# Fitting a helical minibinder to pyridoxamine 5'-phosphate oxidase

How does a binder grip a surface that mixes small alanines, a bulky tryptophan, charged side chains and exposed backbone? This site on pyridoxamine 5'-phosphate oxidase poses that problem to a 73-residue minibinder, which must cover nonpolar atoms without leaving polar ones stranded. All structures and binding outcomes here are computed, not measured.

Target sequence: MKGLRWVNLTEPERNEFLGKGGTGVLTFGTGADESPTAFPVSYGYAAEGGTFYFRLSFPPGTSKEDVIDNPVTLVVYGETDEGWRSVVARGPLEPLSDLPEDSITVQQMWAVKIPTVDIFDRPRDEIPFQDFCLDPETVTGRKSVPD

Starting binder: SQIELMRRQIPLFRVLLKKLGKAAMERVSEAFNQMPDEKIAKFLDGYSEEKLEGMSPEELDALVEEVIELAKQ

The predicted pose of the binder on its target:
């Protein structure tokens, strides 16, 4: 688009855009010389603490170490009434099963909204989902503004 | 605020989980996700953390049914 500039979102602007959850793309690192693996995902978001939540299922043969040892990137983008917004968050995934049930991180997942998206070829009750969180090491938000 | 409303829900979910189990807590969480925030806040105005912690499992079962019915309106 002609005459657009991209500027950073403030933390409150990021929180407003992310809401309680939505959809995005989650990218996993692979080895050197390989393209990263990327999935469309639904996420939940807790603005206090800036934590993202996912229900994920991995293909057979995916090792737990490949998931938790490689940092991930989440990309969320969309058009709003005020223009385009994007958020990129990076860091390690942590399985919620590794956290105490009484942790604030686990408790916050109870109140987020992870949208149900029917993108699998199989019925959802046959998919072995596992819960994860992302407490990102970096978060960058951008918005479009007219020139 | 979004942060404040999320904080206000946690004591209810904690008590439901402790006294009724995960399935009951998840039913209420799903019901709240179908409601506007103002309606959730109005419901929570009637339940302090101290009150929730003092409720019996039978009283909490009734609360669960109340929330599910409220979400249908």
């Amino acid at each position: 688009m002609k005459g657009l500039r991209w500027v950073n979102l403030t933390e409150p602007e990021r929180n407003e855009f992310l809401g309680k959850g939505g959809t995005g793309v989650l990218t996993f690192g692979t080895g050197a010389d390989e393209s990263p693996t990327a999935f469309p995902v639904s996420y939940g978001y807790a603005a206090e603490g800036g934590t993202f939540y996912f229900r994920l299922s991995f293909p057979p043969g995916t090792s737990k170490e490949d998931v938790i040892d490689n940092p991930v990137t989440l990309v969320v983008y969309g058009e709003t009434d005020e223009g385009w917004r994007s958020v990129v968050a990076r860091g390690p995934l942590e399985p919620l099963s590794d956290l105490p049930e009484d942790s604030i991180t686990v408790q916050q997942m109870w109140a987020v909204k992870i949208p149900t998206v029917d993108i699998f070829d199989r019925p959802r009750d046959e998919i072995p989902f596992q819960d994860f969180c992302l407490d990102p090491e970096t978060v960058t938000g951008r918005k479009s503004v007219p020139d | 605020s979004q942060i404040e409303l999320m904080r206000r829900q946690i004591p209810l979910f904690r008590v439901l989980l402790k006294k009724l189990g995960k399935a009951a807590m998840e039913r209420v969480s799903e019901a709240f996700n179908q409601m506007p925030d103002e309606k959730i806040a109005k419901f929570l105005d009637g339940y302090s953390e101290e009150k929730l912690e003092g409720m019996s499992p039978e009283e909490l079962d009734a609360l669960v049914e109340e929330v599910i019915e409220l979400a249908k309106q």

At the start, binder helix 1 runs from target Gly19, Ala47 and Glu48 toward Trp110 and Ala111. Helix 2 meets target Trp110 and Lys113, and helix 3 forms a salt bridge with target Lys20. Each mutant is made from the running best, initially this binder, and compared with it.

## 1. Met25→Trp

With Met25→Trp in helix 2, predicted binding is greatly reduced. The methionine rests against target Trp110, whereas the mutant has no reliable bound position. A rigid indole may be too bulky to replace a flexible chain here, and Met25 stays.

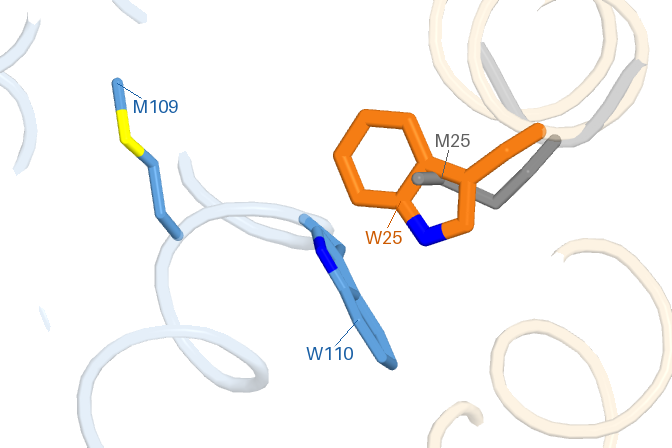
Met25→Trp laid onto the earlier pose near target Met109 and Trp110, with the old side chain gray, the new one orange and target residues blue. The close-ups each come from a single predicted structure, whose polar contacts are dashed; the text goes by what most predictions agree on, which may be fewer bonds.

## 2. Phe13→Leu

The Phe13→Leu mutant ranks far lower. From helix 1, phenylalanine covers target Trp110 and Ala111; with leucine, the binder cannot be placed with confidence. Both residues are hydrophobic, which suggests that the ring's reach or flat shape matters.

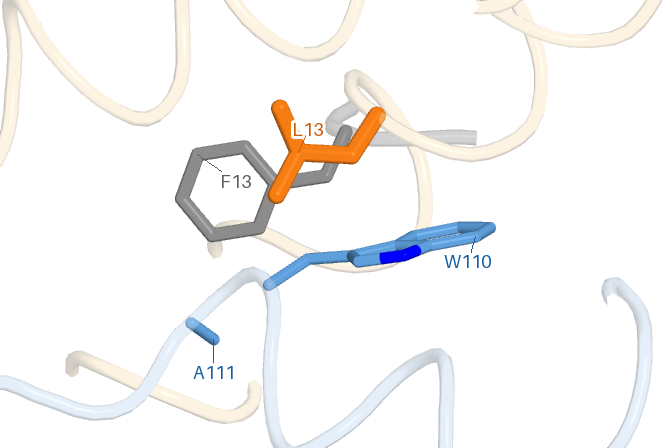
Phe13→Leu beside target Trp110 and Ala111.

## 3. Met6→Gln

Met6→Gln, in helix 1, improves predicted binding. Methionine lies against target Ala46, Ala111 and Val112. Glutamine still touches Ala111 and makes hydrogen bonds to the target backbone at Tyr45, Ala47 and Ala111, while binder Gln2 gains contact with target Ala47.

An amide both donates and accepts hydrogen bonds, so it probably satisfies backbone groups that methionine merely covers. Gln6 is carried forward.

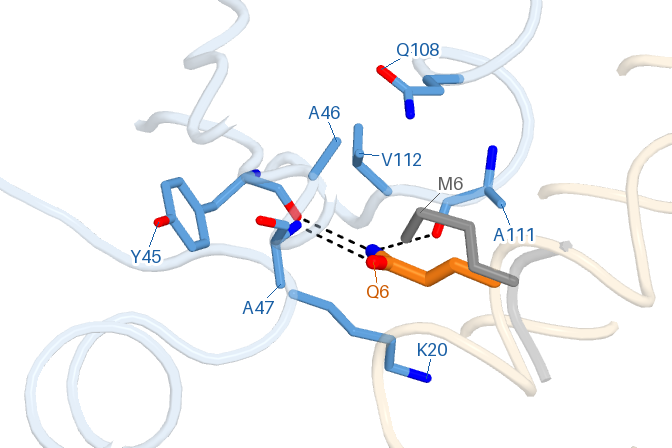
Met6→Gln among target Tyr45, Ala46, Ala47, Ala111 and Val112.

## 4. Asn33→Tyr

The Asn33→Tyr mutant is predicted to bind worse. This helix 2 asparagine hydrogen-bonds to the backbone of target Val112, touches target Lys113 and bonds to it through its own backbone. Tyrosine leans on target Lys20 and Lys113 without those bonds. The added packing, including binder Arg14 against target Trp110, apparently does not repay the loss.

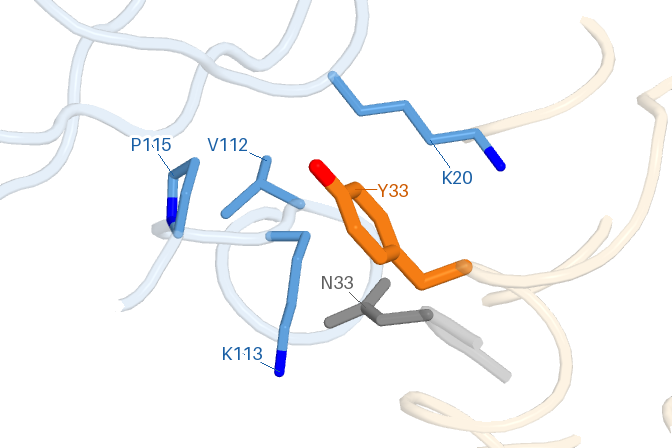
Asn33→Tyr near target Lys20, Val112 and Lys113.

## 5. Gln2→Met, Gln9→Tyr, Arg14→Lys and Met25→Ile

Together, Gln2→Met, Gln9→Tyr, Arg14→Lys and Met25→Ile sharply reduce predicted binding. In the running best, binder Gln2 bonds to the backbone of target Gly19, Gln9 touches target Ala111, Arg14 grazes target Gln107 and Trp110, and Met25 meets that same tryptophan. The mutant yields no dependable complex. Losing the Gln2 amide could contribute, but no single mutation can be blamed.

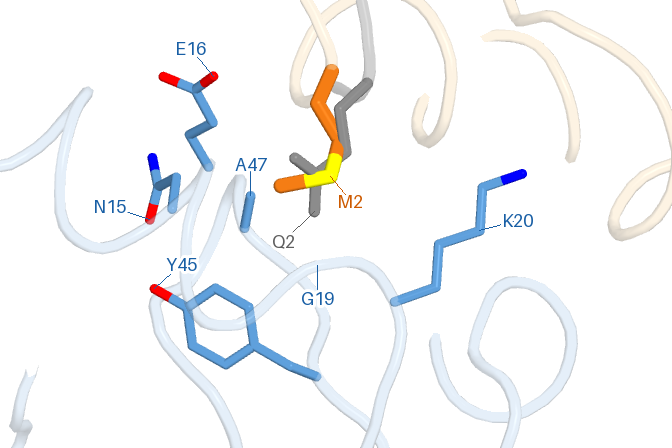
Gln2→Met near target Gly19, Lys20, Tyr45 and Ala47.

## 6. Ile10→Phe

Ile10→Phe ranks far below the running best. Isoleucine projects from helix 1 onto target Gln107, Gln108 and Trp110, and the mutant's placement is uncertain. Where one helix lies against another, there may be too little room for the larger ring.

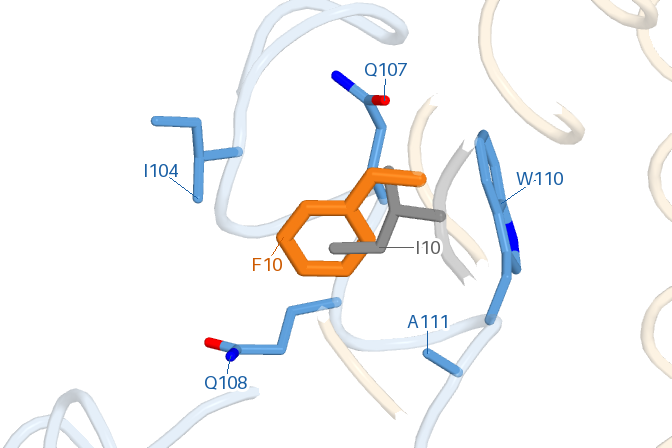
Ile10→Phe facing target Gln107, Gln108, Trp110 and Ala111.

## 7. Ser29→Asn

Ser29→Asn, in helix 2, ranks higher. Serine hydrogen-bonds to the backbone of target Trp110. Asparagine keeps that link and also reaches the backbone of target Val112, while binder Arg14 settles against Trp110. The longer amide seems able to span backbone groups that a hydroxyl cannot. Asn29 joins Gln6 in the running best.

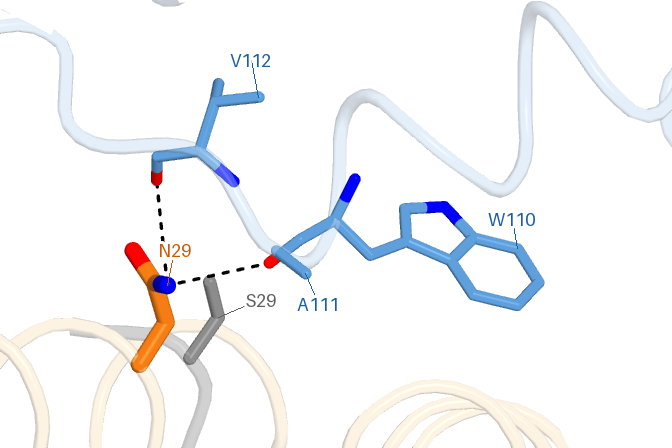
Ser29→Asn alongside target Trp110, Ala111 and Val112.

## 8. Asn33→Gln

Predicted binding is reduced by Asn33→Gln. Either residue touches target Lys113, but binder Phe13 loses contact with target Ala111, and binder Asn29 loses its bond to the backbone of target Val112. The extra methylene may nudge neighbouring residues out of place in this setting. The running best keeps its asparagine.

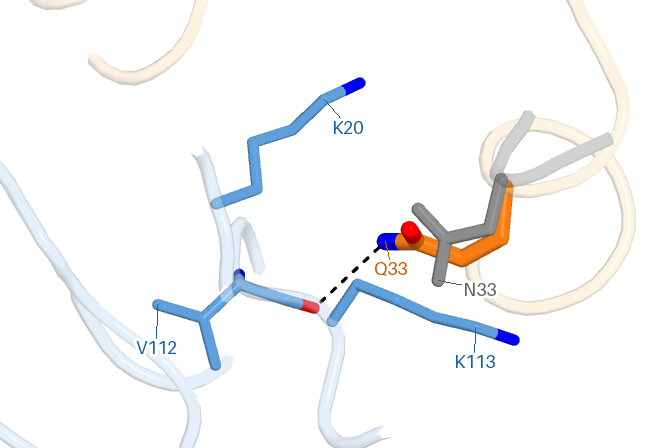
Asn33→Gln near target Lys20, Val112 and Lys113.

## 9. Ile3→Tyr

With Ile3→Tyr, the design is predicted to bind much worse. Isoleucine, near the start of helix 1, sits against target Ala47 and Glu48. No trustworthy arrangement emerges for the mutant, so a poor fit between the long phenol and this target loop is only a plausible explanation.

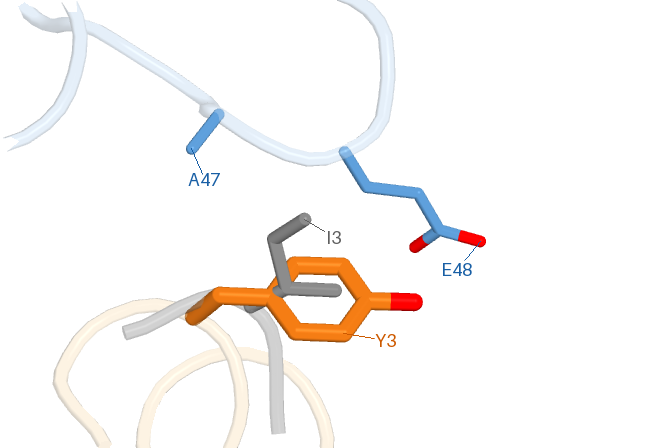
Ile3→Tyr beside target Ala47 and Glu48.

## 10. Gln9→Glu, Pro11→Val, Asn33→Gln and Ala41→Ser

Combining Gln9→Glu, Pro11→Val, Asn33→Gln and Ala41→Ser greatly improves predicted binding. Binder Glu9 retains the contact with target Ala111 and adds a salt bridge to target Lys20. Binder Gln33 still touches target Lys113 and now bonds to the backbone of target Val112. Positions 11 and 41 have no steady target contact before or after, although removing proline could stabilize helix 1.

Packing also shifts. Binder Leu5 and Gln6 meet target Lys20, Ile10 trades target Trp110 for Ala111, Phe13 leaves target Ala111, and Arg14 leaves target Trp110.

Asn33→Gln ranks lower on its own, so either its effect depends on its companions or they outweigh it. The credit belongs to the group, and all four mutations are carried forward.

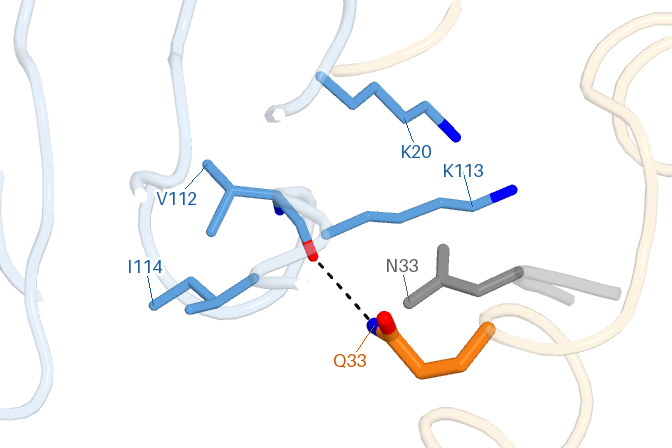
Asn33→Gln with target Lys20, Val112, Lys113 and Ile114.

## 11. Gln2→His, Gln6→Met, Phe13→Met and Asp37→Tyr

The mutant carrying Gln2→His, Gln6→Met, Phe13→Met and Asp37→Tyr ranks far lower. It replaces glutamines that bond to the target backbone, the ring that covers target Trp110, and the carboxylate that pairs with target Lys20 and Lys113. No convincing bound position remains, and the separate costs cannot be untangled.

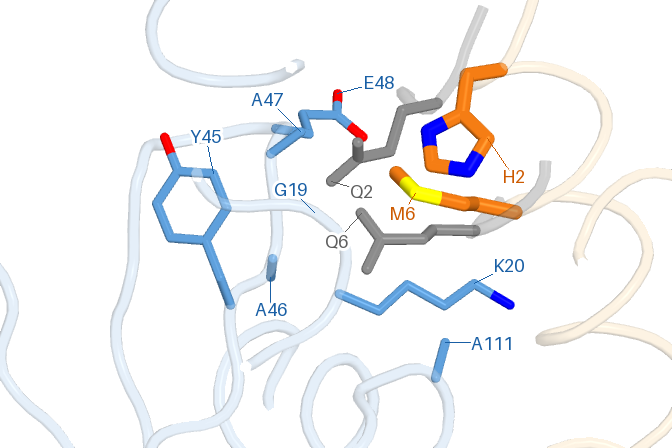
Gln6→Met and Gln2→His laid onto the earlier pose near target Gly19, Lys20, Tyr45, Ala47 and Ala111.

## 12. Gln6→Val

Gln6→Val reduces predicted binding. Valine still touches target Ala111, but its side chain cannot hydrogen-bond to the backbone of target Tyr45, Ala47 or Ala111. Binder Gln2 shifts its packing from target Gly19 and Ala47 to Lys20, which binder Leu5 no longer touches. As with methionine, nonpolar contact alone appears to serve this position less well.

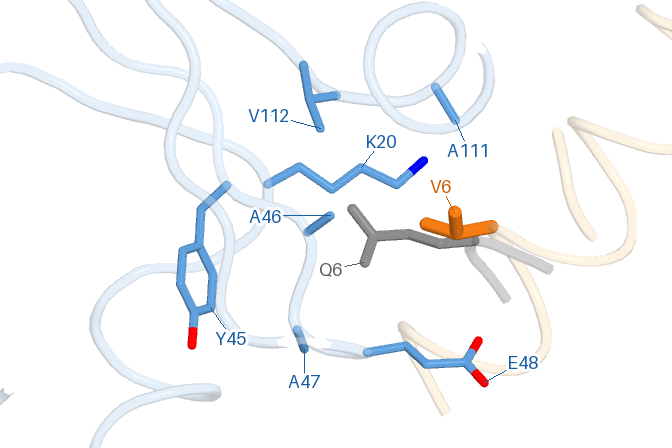
Gln6→Val among target Lys20, Tyr45, Ala47 and Ala111.

## 13. Gln34→Arg

Predicted binding is essentially unchanged by Gln34→Arg. Although this helix 2 position follows binder Gln33, neither side chain steadily engages the target, so the added charge presumably has no partner there. Gln34 stays.

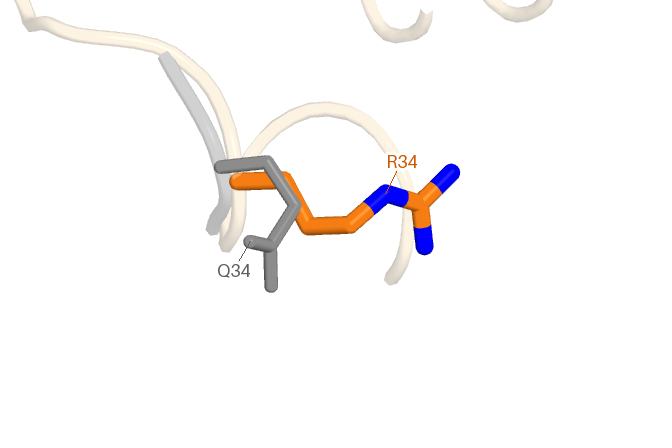
Gln34→Arg, with no target residue close enough to be drawn.

## 14. Ser48→Pro

The Ser48→Pro mutant ranks about level with the running best and is not adopted. Neither residue holds a contact with the target. Proline restricts the backbone, but this binder loop seems to tolerate it.

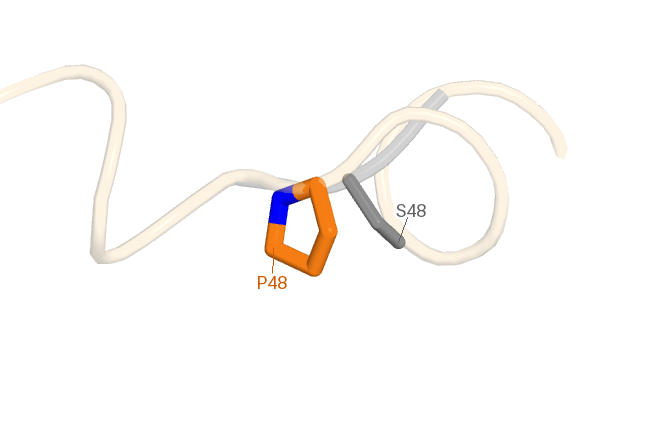
Ser48→Pro in the binder, with no target residue near enough to show.

## 15. Glu26→Gln

With Glu26→Gln, the design is predicted to bind about as well as before. Position 26 in helix 2 makes no lasting target contact in either form, suggesting that its charge matters little to the interface. Glu26 is retained.

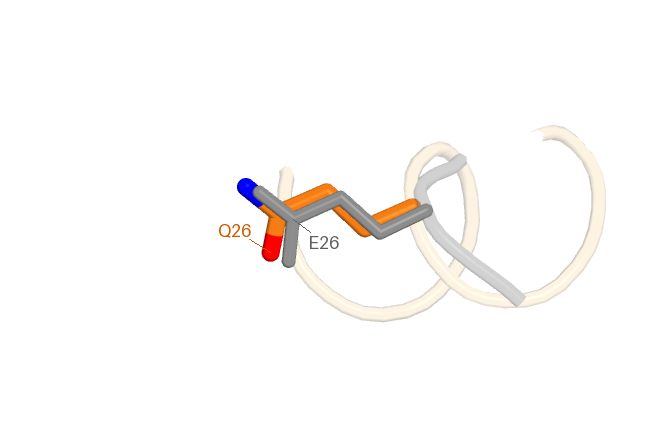
Glu26→Gln, with no target residue within drawing range.

## 16. Met25→Ile

Met25→Ile, now on its own, is predicted to bind worse. Both side chains touch target Trp110, so the contacts do not explain the difference. Taken with the tryptophan mutant, the result hints that methionine's unbranched, flexible chain adapts better to the target's ring.

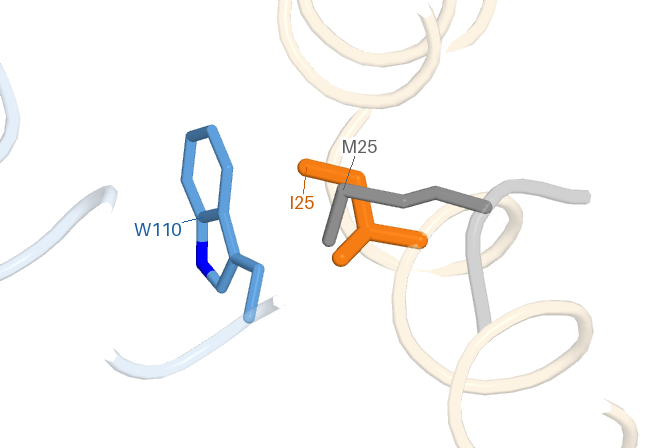
Met25→Ile beside target Trp110.

## 17. Gln6→Asp

The Gln6→Asp mutant ranks lower. Aspartate keeps contact with target Ala111 and forms a salt bridge with target Lys20, but the hydrogen bonds to the target backbone disappear. Binder Asp37 also loses its own bridge to that lysine. Aspartate is shorter than glutamine and lacks its donor group, and moving a salt bridge from one residue to another probably offers little in return.

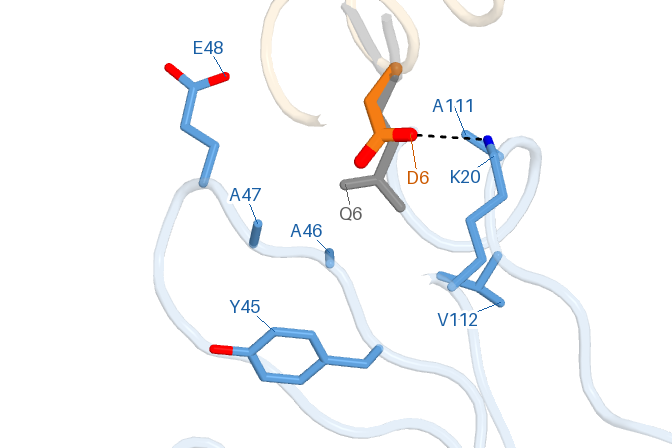
Gln6→Asp among target Lys20, Tyr45, Ala47 and Ala111.

## 18. Tyr47→Leu

Tyr47→Leu leaves predicted binding about the same. This binder loop residue has no persistent target contact as either tyrosine or leucine, which likely explains why the ring makes little difference. The running best stands.

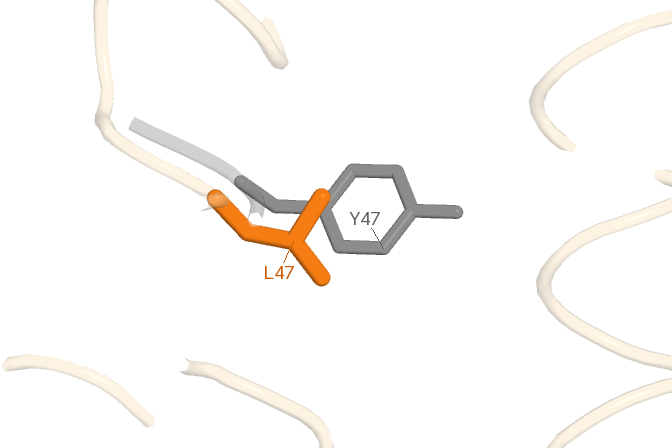
Tyr47→Leu in the binder, with no target residue close enough to appear.

## 19. Asp37→Glu

With Asp37→Glu in helix 3, predicted binding is reduced. Aspartate forms salt bridges with target Lys20 and Lys113, whereas glutamate only rests against Lys20. The charge is identical, so the longer chain probably carries the carboxylate away from the spot where it can reach both lysines.

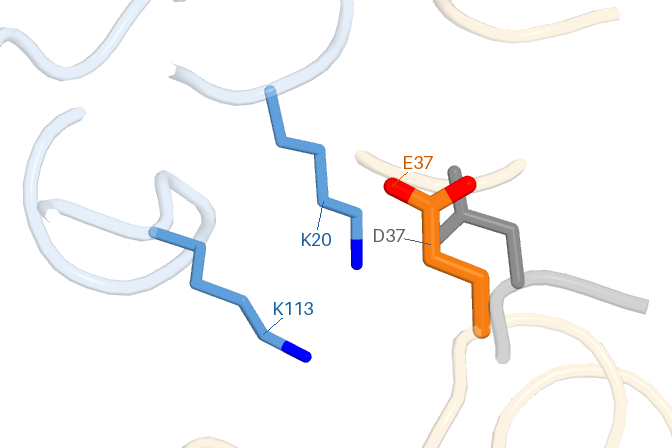
Asp37→Glu near target Lys20 and Lys113.

## What this target wants from a binder

The overall best is mutant 10, which carries Met6→Gln, Gln9→Glu, Pro11→Val, Ser29→Asn, Asn33→Gln and Ala41→Ser. It ranks far higher than the starting binder, and its interface is predicted with confidence.

Final binder: SQIELQRREIVLFRVLLKKLGKAAMERVNEAFQQMPDEKISKFLDGYSEEKLEGMSPEELDALVEEVIELAKQ

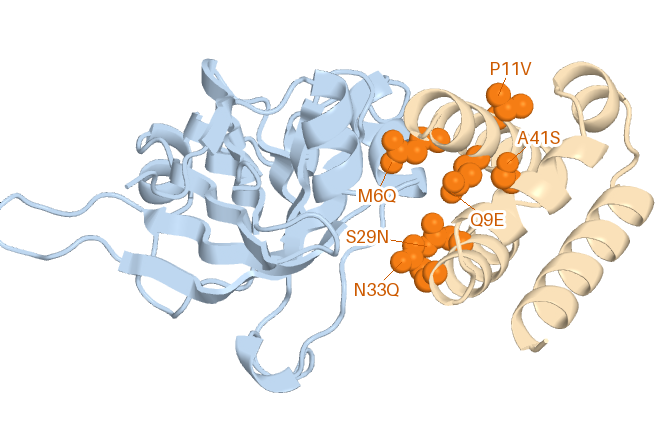
The final complex, with the target pale blue, the binder pale orange and side chains that differ from the start as orange spheres.

The predictions favor amides that reach the target's exposed backbone. The clearest case is binder Gln6, which bonds to target Tyr45, Ala47 and Ala111 and outranks methionine, valine and aspartate. In the final complex, binder Gln2, Asn29 and Gln33 bond to the backbone of target Gly19, Trp110 and Val112, respectively, although only Asn29 among these shows a benefit on its own.

They also favor nonpolar side chains of particular shapes: an aromatic Phe13 and a flexible Met25 against target Trp110, and compact isoleucines at binder positions 3 and 10. Target Lys20 and Lys113 are better met by a short Asp37 than by glutamate. Binder Glu9 also pairs with target Lys20, though its individual contribution is untested.

The changes to avoid, by these predictions, are large aromatics at binder positions 3, 10, 25 and 33, leucine at 13, isoleucine at 25, and trading backbone hydrogen bonds for extra packing or a relocated salt bridge. The mutations tried at 26, 34, 47 and 48 make little difference, so attention is best spent on the length, shape and hydrogen bonding of side chains that face the target.